Researcher: The target is an ECF-subfamily RNA polymerase sigma-70 factor from Virgisporangium, possibly just one domain: MTVHGVRPPIRQGVTSVHRERAFGVELCRRHAEALALVASVILANNDAADEVVSDTIAAACRFVDRPDPREVTHAQLARSVYHRCVGRLASRERFLWAWPERDADDCPSFGMSALTTLPISHRAAVALVLFGDHDLAQTATTLSLPLTVVTGHLRDALVKIHAQL

The starting minibinder is: MMSEQEEETEDRLGDRLIELYDVLKEQIDLKDFTSEDNYEIAEELWEDLEIILERYRERREKRR

Here is the predicted structure of the unmutated complex.
């Protein structure tokens, strides 16, 4: 019985497709809810957030020779979510037509609506730390900011959360 | 009265803030920082979290 340790070298077929689908389902089960919170805090738009999460998980599935959900970390996926969010926001800014404030019915939740008044980098820092399984050093690396700046961003965000309490 | 979804979101936020509090305390206790400025700012952030967590705890108790 040769099984799990044997890499199928050139075979493409139904078994490979089933493994990719099962892998994607497991990534969604493990990560999707928290990643959606990351994207929602950054984008302030739940529909856009759901699209980013879906795209992130789909991309993670496309590059796998040996799919093992345990080798994909939440922090890796959250970093990918952040970069996709920045890409979307950069496209919006380039056209200068502001996306309207059509997120009012996406609803402020406790503590989260106050964060939408902060710059993107502040929102990203708090989102990655709270929902992206990033520590302070990882956050600084992902945002390409000094650690002291990241910590200050977190303090600013916590002030907003506290004021809403 | 809050909806069930709003209560679940608040609980998740509170749980994440507790985790951040614990991580920062561990880093402070181990002095795992590259500079004194980073250490001082981490302590200030940890103290801010303590205040916020007290408010979170009070809100959680009111829902019972």
């Amino acid at each position: 019985m040769t099984v799990h340790g044997v890499r199928p070298p050139i075979r493409q077929g139904v078994t490979s497709v089933h493994r990719e689908r099962a892998f994607g389902v497991e990534l969604c089960r493990r990560h999707a809810e928290a990643l959606a919170l990351v994207a929602s805090v950054i984008l302030a738009n739940n529909d856009a957030a759901d699209e980013v999460v879906s795209d992130t998980i789909a991309a993670a599935c496309r590059f796998v020779d040996r799919p093992d959900p345990r080798e994909v970390t939440h922090a890796q996926l959250a970093r990918s979510v952040y970069h996709r969010c920045v890409g979307r926001l950069a496209s919006r800014e380039r056209f200068l037509w502001a996306w309207p404030e059509r997120d009012a019915d996406d609803c402020p939740s406790f503590g989260m609506s106050a964060l939408t008044t902060l710059p993107i980098s502040h929102r990203a820092a708090v989102a990655l730390v709270l929902f992206g399984d990033h520590d302070l050093a990882q956050t600084a690396t992902t945002l390409s900011l000094p650690l002291t700046v990241v910590t200050g961003h977190l303090r600013d965000a916590l002030v907003k959360i506290h004021a809403q309490l | 009265m809050m909806s069930e979804q709003e209560e679940e979101t608040e609980d998740r936020l509170g749980d994440r803030l507790i985790e951040l509090y614990d991580v920062l305390k561990e880093q402070i206790d181990l002095k795992d920082f590259t500079s004194e400025d980073n250490y001082e700012i981490a302590e200030e952030l940890w103290e801010d979290l303590e205040i916020i967590l007290e408010r979170y705890r009070e809100r959680r108790e009111k829902r019972r």

Where do they meet?

Modeller: The binder's first helix lies against target Ser109, Val129, Leu130 and Phe131. Its second runs from target Leu147 past Arg155 to Leu165, over a largely hydrophobic surface. All structures and binding outcomes here are computed predictions, not measurements.

Researcher: I need a binder at least as good as the parent, our best design so far. Does Asp48Ala clear that bar?

Modeller: No, it is predicted to fall short. Binder Asp48 forms a salt bridge with target Arg155. Alanine cannot, which may explain why the variant has no reliable placement.

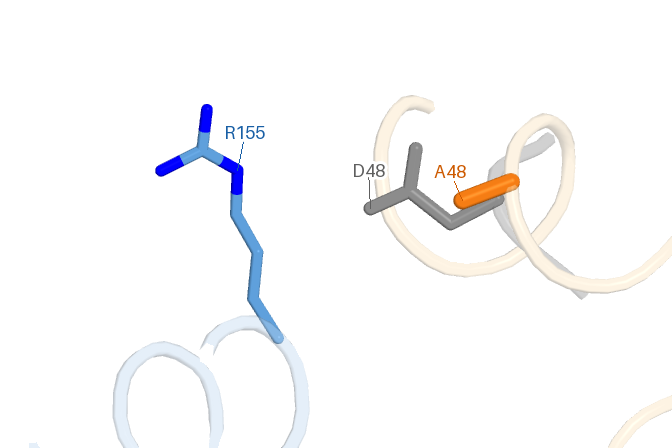
Asp48Ala beside target Arg155, with the old side chain gray, the new one orange and target residues blue. In every panel, a dashed line is a polar contact in that particular model; the text counts only contacts that most of the models share.

Researcher: Would Asp48's neighbours along the helix, changed to Asn38Tyr/Ile41Gly/Glu44Leu, tighten or loosen the grip?

Modeller: Loosen it, in the prediction. In the parent, these positions meet target Leu147, Thr148 and Thr151, and Arg155, respectively. The variant's position is uncertain. Glycine removes a packing side chain and tends to destabilize helices, but no change can be singled out.

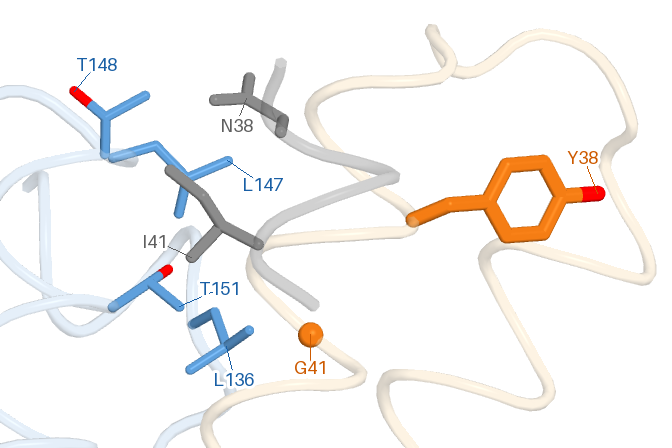
Asn38Tyr and Ile41Gly laid onto the parent's pose, near target Leu147, Thr148 and Thr151.

Researcher: Is binding increased, decreased or unchanged with Ala42Gln?

Modeller: Predicted binding decreases. Binder Ala42, in the second helix, has no consistent target contact, so lost contacts don't explain the unsettled docking. Perhaps glutamine is too large there.

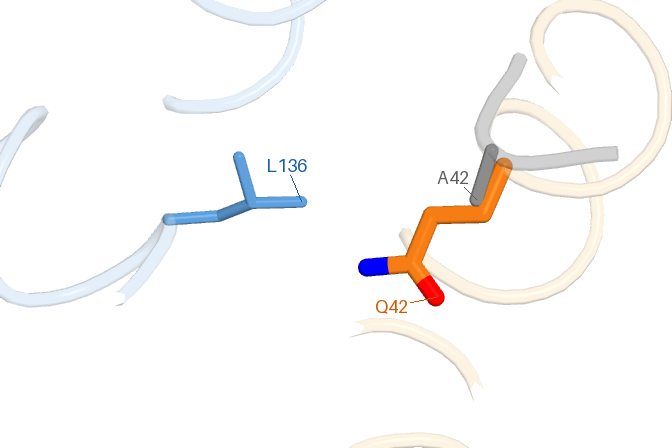
Ala42Gln near target Leu136.

Researcher: Does Thr9Ala/Glu44Leu at least match the parent?

Modeller: No, it is expected to bind less well. Binder Thr9 rests on target Ser109, and Glu44 pairs with target Arg155. No dependable complex emerges, and the two effects can't be separated.

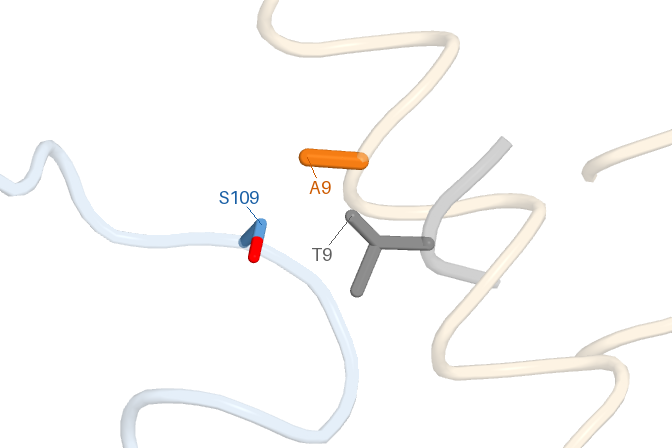
Thr9Ala beside target Ser109.

Researcher: Would Thr34Ala strengthen or weaken the hold?

Modeller: Strengthen it, as modelled, so this becomes the parent. Position 34 lies in the loop between the binder's helices, and neither residue steadily touches the target. Contacts don't explain the gain.

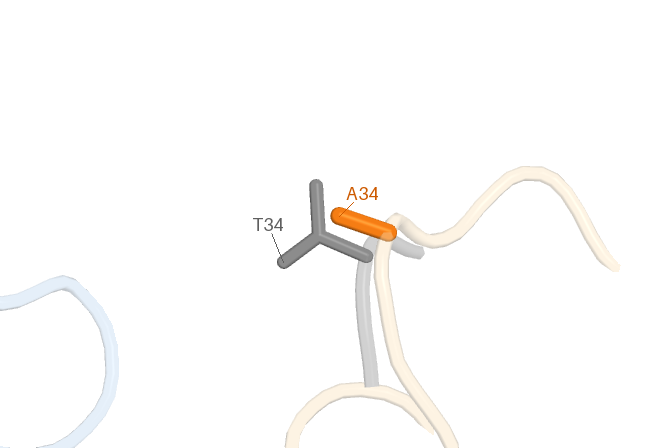
Thr34Ala, with no target residue close enough to draw.

Researcher: How would you classify the effect of Glu6Asp/Glu44Gln/Leu45Lys?

Modeller: A large predicted decrease. In the parent, Glu6 touches target Phe110, Glu44 pairs with target Arg155, and Leu45 nestles among target Leu136, Thr151 and Leu154. The variant has no convincing fit. Burying lysine's charge is a plausible cost, though it isn't isolated.

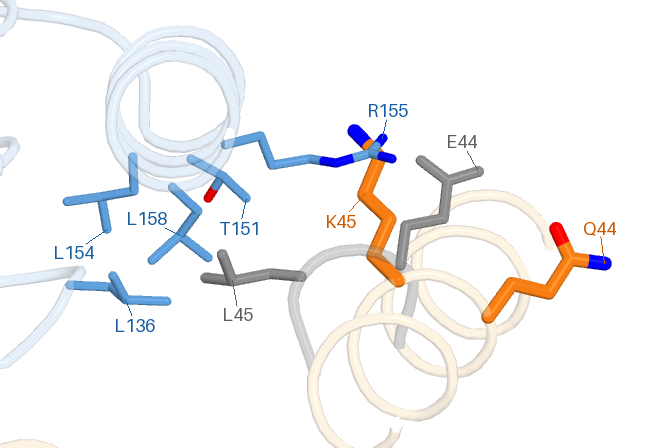
Leu45Lys and Glu44Gln laid onto the parent's pose, near target Leu136, Thr151, Leu154 and Arg155.

Researcher: Is Glu10Tyr/Arg12Ala/Leu45Asn as good as the parent?

Modeller: No, it is predicted to be far weaker. Binder Glu10 only grazes target Phe110, but Arg12 lies against target Leu37 and Phe131 and forms a salt bridge with target Glu33. Alanine lacks that reach and charge, while asparagine makes position 45 polar again. Either could contribute to the uncertain placement.

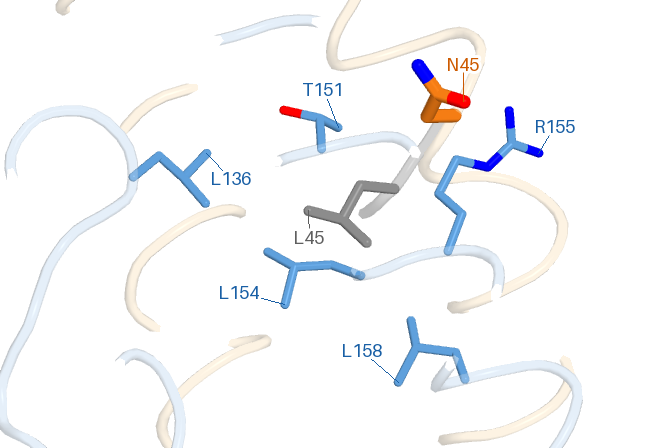
Leu45Asn laid onto the parent's pose, near target Leu136, Thr151 and Leu154.

Researcher: Would Arg12Tyr/Leu17Phe tighten or loosen the grip?

Modeller: Loosen it greatly, the prediction says. Tyrosine cannot keep Arg12's charge pairing with target Glu33, and phenylalanine adds bulk where binder Leu17 meets target Leu130. The rings may fit poorly, but with no trustworthy pose I can't blame either alone.

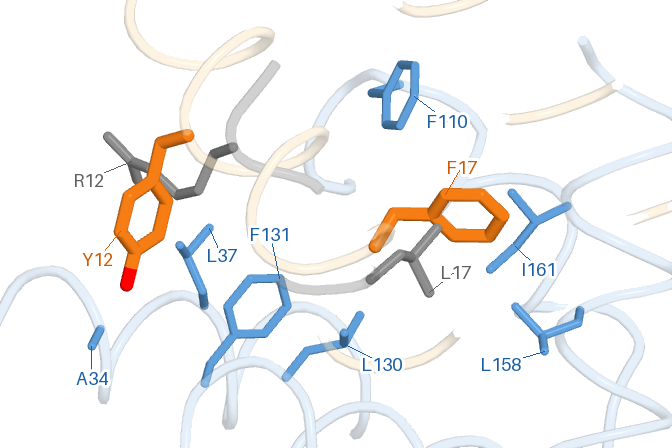
Leu17Phe and Arg12Tyr near target Leu37, Leu130 and Phe131.

Researcher: Does binding rise, fall or hold with Leu13Asp/Glu44Ala/Ile52Glu?

Modeller: Predicted binding falls sharply. Binder Leu13 covers target Gly111 and Ile161, and Ile52 covers target Leu158 and His162. Both become acids, probably ill-suited to those largely nonpolar patches, while Glu44's salt bridge also goes. The binder finds no clear seat.

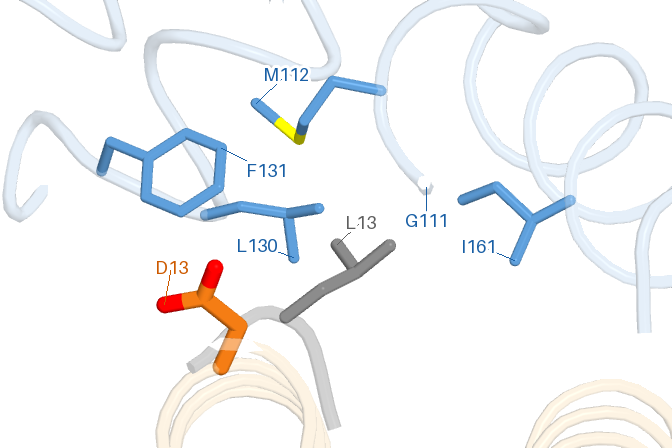
Leu13Asp laid onto the parent's pose, near target Gly111, Met112 and Ile161.

Researcher: Does Glu44Leu alone clear the bar?

Modeller: Yes, it is predicted to surpass the parent by far, and it carries forward. Leucine trades the salt bridge for packing against target Arg155, plausibly on the side chain's hydrocarbon stretch, while binder Asp48 still supplies a negative charge. Binder Ile52 also shifts from target Leu158 to Ile161 and Leu165. The earlier losses involving Glu44Leu may reflect its companion changes or the absence of Ala34.

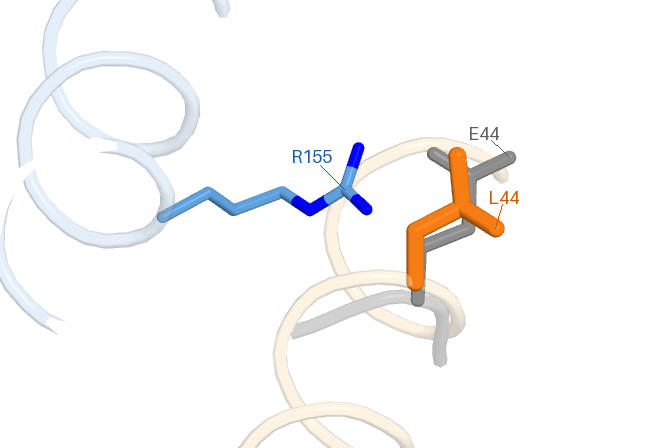
Glu44Leu beside target Arg155.

Researcher: Would Asn38Tyr by itself firm up or relax the hold?

Modeller: Relax it considerably, as computed. Binder Asn38 sits against target Leu147, and with tyrosine the docking becomes unreliable. A ring might seem a good partner for leucine, but there may be too little room.

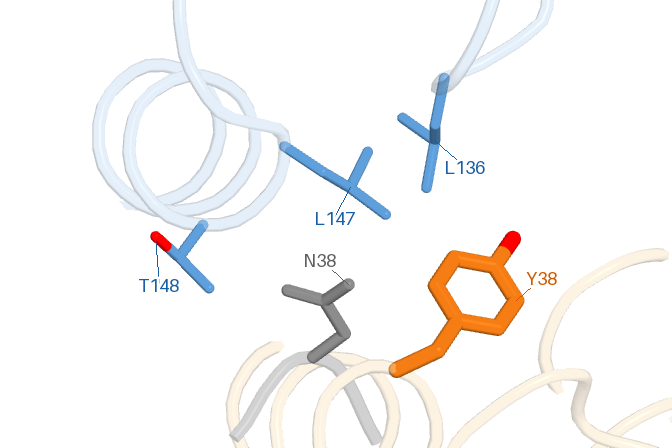
Asn38Tyr near target Leu136, Leu147 and Thr148.

Researcher: Classify Glu6Leu/Glu10Tyr/Ile51Asp: is binding increased, decreased or unchanged?

Modeller: Greatly decreased, in the prediction, and the binder sits differently. Positions 6 and 10 leave target Phe110: Leu6 meets target Ile161, Gln164 and Leu165, and Tyr10 meets target Leu158, Ile161, His162 and Leu165. Position 51 loses its light touch on target His162. The new hydrophobic groups may favor a poorer arrangement, taking surface that the second helix had used.

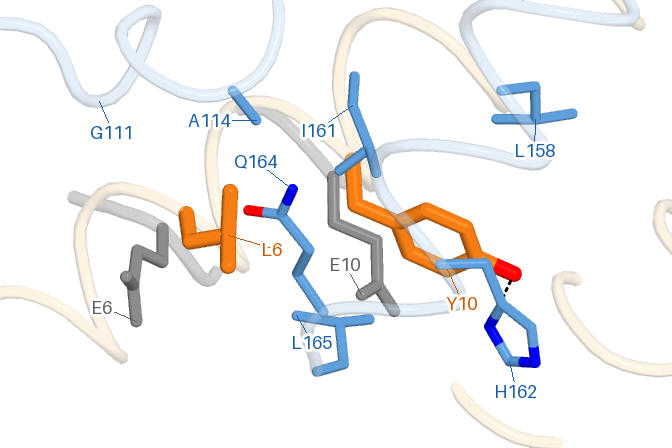
Glu10Tyr and Glu6Leu near target Leu158, Ile161, His162 and Leu165, with the parent laid onto the new pose.

Researcher: Does Leu17Phe/Asn38Asp/Asp48Arg measure up to the parent?

Modeller: No, it is expected to fall far short. The parent's Leu17 and Asn38 touch target Leu130 and Leu147, and Asp48 pairs with target Arg155. No credible pose remains. Arginine facing arginine should repel, consistent with the Asp48Ala result, though the other changes may contribute.

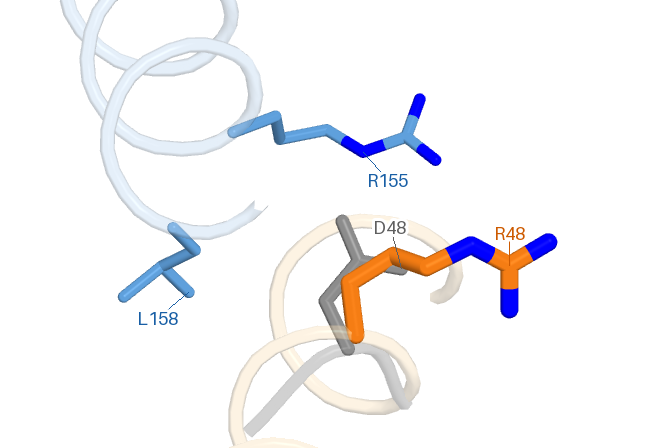
Asp48Arg laid onto the parent's pose, near target Arg155 and Leu158.

Researcher: Would Arg16Lys/Leu30Ala/Ile52Val tighten or loosen the grip?

Modeller: Tighten it, as modelled, giving a new parent. Binder Lys16 keeps arginine's packing on target Leu130 and Phe131, and position 30 has no steady target contact either way. Val52 keeps target His162 and exchanges Ile161 and Leu165 for Leu158. Elsewhere, binder Leu20 gains target Leu130, while binder Leu13 and Leu45 lose target Met112 and Leu158, respectively. The credit belongs to the set.

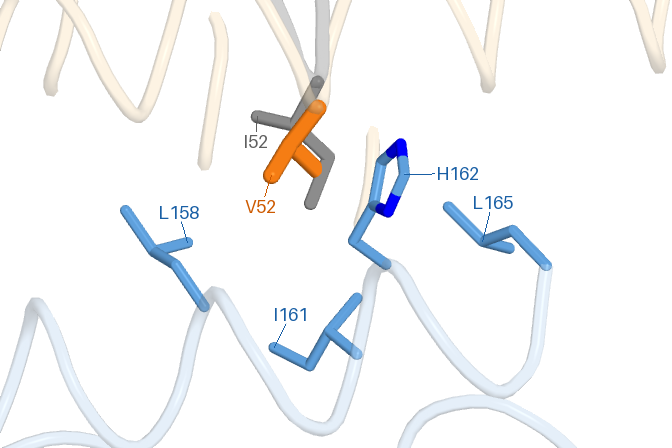
Ile52Val among target Leu158, Ile161, His162 and Leu165.

Researcher: Which way does Lys16Glu move binding, if at all?

Modeller: Steeply down, by prediction. Binder Lys16 lies across target Leu130 and Phe131, and with glutamate the placement is doubtful. Lysine and arginine both offer a long hydrocarbon stem and positive charge, so either feature may matter.

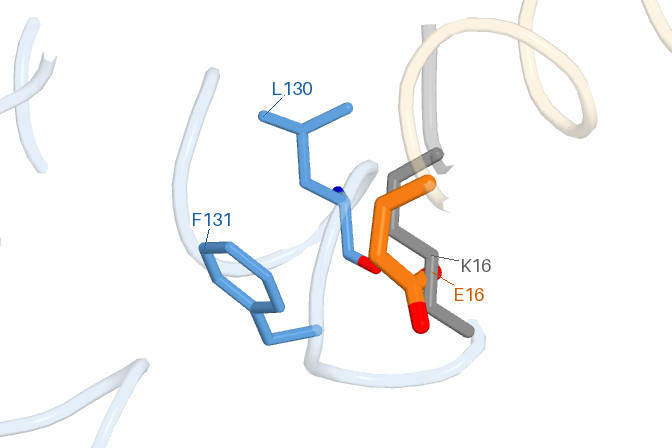
Lys16Glu beside target Leu130 and Phe131.

Researcher: Is Arg55Met at least the parent's equal?

Modeller: No, it is predicted to be weaker. Methionine still rests on target His162 and Leu165 but loses arginine's hydrogen bond to the Leu165 backbone, suggesting that packing alone is insufficient. Binder Leu20 also loses target Leu130.

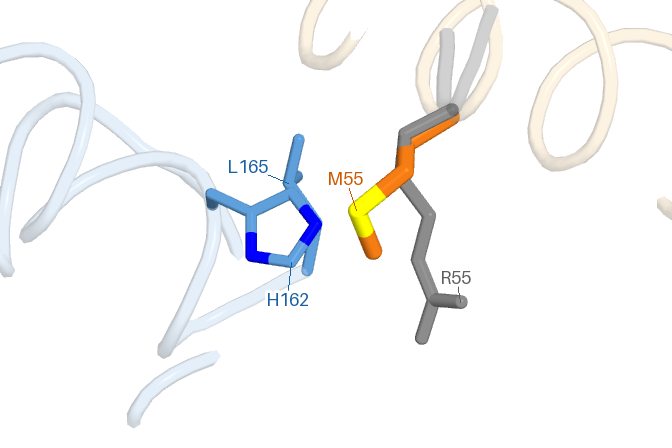
Arg55Met beside target His162 and Leu165.

Researcher: Would Thr9Ala/Arg60Lys strengthen or weaken the hold?

Modeller: Strengthen it, in the prediction, and both changes are kept. Binder Thr9 only brushes target Ser109 and Met112, whereas Ala9 settles against Ser109 and Phe110, perhaps because it is smaller. Position 60 has no steady target contact before or after. Binder Glu10 gains target Leu165 and Leu45 gains target Leu136, while Arg12's salt bridge and Leu20's contact with target Leu130 go. Neither change is isolated, and Thr9Ala was part of an earlier loss, so context seems to matter.

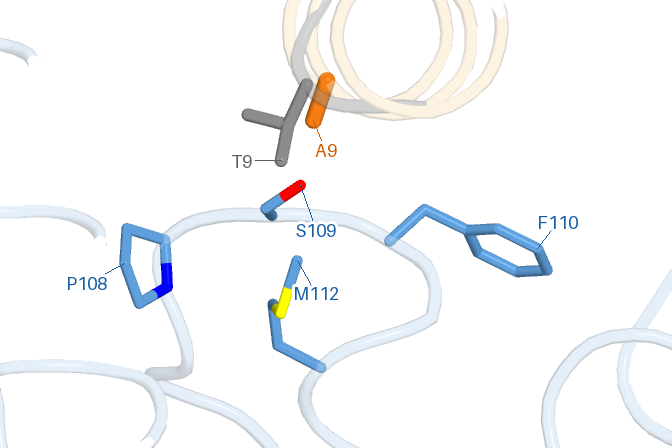
Thr9Ala near target Pro108, Ser109, Phe110 and Met112.

Researcher: Is binding increased, decreased or unchanged with Gln5Glu/Glu19Asp?

Modeller: Essentially unchanged, as computed, so the parent stays. Neither first-helix position holds a target contact before or after. Binder Ile51 picks up target His162 without evident benefit.

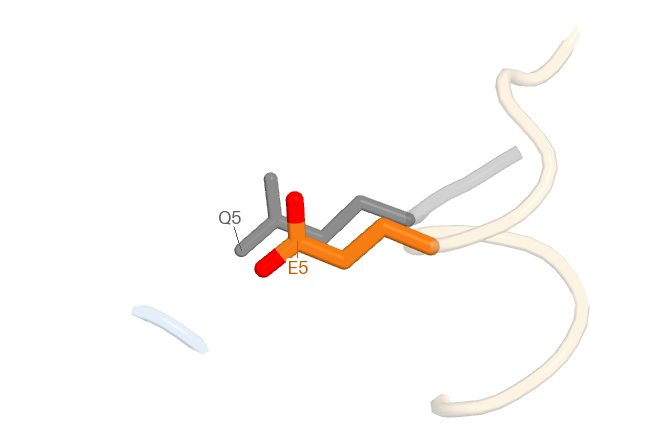
Gln5Glu, with no target residue close enough to draw.

Researcher: Which design is best overall?

Modeller: The one carrying Thr9Ala/Arg16Lys/Leu30Ala/Thr34Ala/Glu44Leu/Ile52Val/Arg60Lys. Its interface is modelled with confidence, and it is predicted to bind far better than the start. Its sequence is: MMSEQEEEAEDRLGDKLIELYDVLKEQIDAKDFASEDNYEIAELLWEDLEIVLERYRERKEKRR

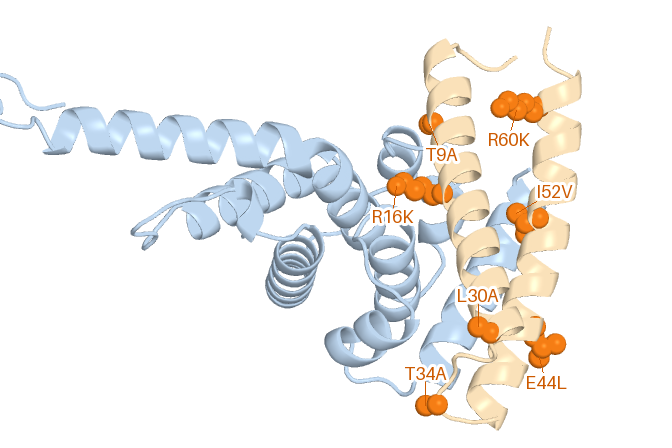
The final complex, with the target pale blue, the binder pale orange and side chains that differ from the start as orange spheres.

Researcher: What does this target want from a binder?

Modeller: The predictions favor hydrophobic packing along the second helix, with well-placed polar anchors. Target Arg155 suits leucine at binder position 44 and aspartate at 48. Binder Ile41, Leu45, Leu49 and Val52 cover the stretch from target Thr148 to His162, with compact Asn38 at one end and hydrogen-bonding Arg55 at the other.

On the first helix, they favor lysine or arginine at 16 against target Leu130 and Phe131. The best design also has Arg12 on target Phe131, leucines at 13, 17 and 20 on target Ile161, Leu130 and Val129, and small Ala9 against the target's Ser109–Phe110 loop. Alanine is preferred to threonine at binder position 34.

Single changes argue against tyrosine at 38, glutamine at 42, glutamate at 16, alanine at 48 and methionine at 55. Combined changes suggest, less firmly, avoiding polar or charged residues at 13, 45 and 52, glycine at 41, and aromatic rings at 10, 12 and 17.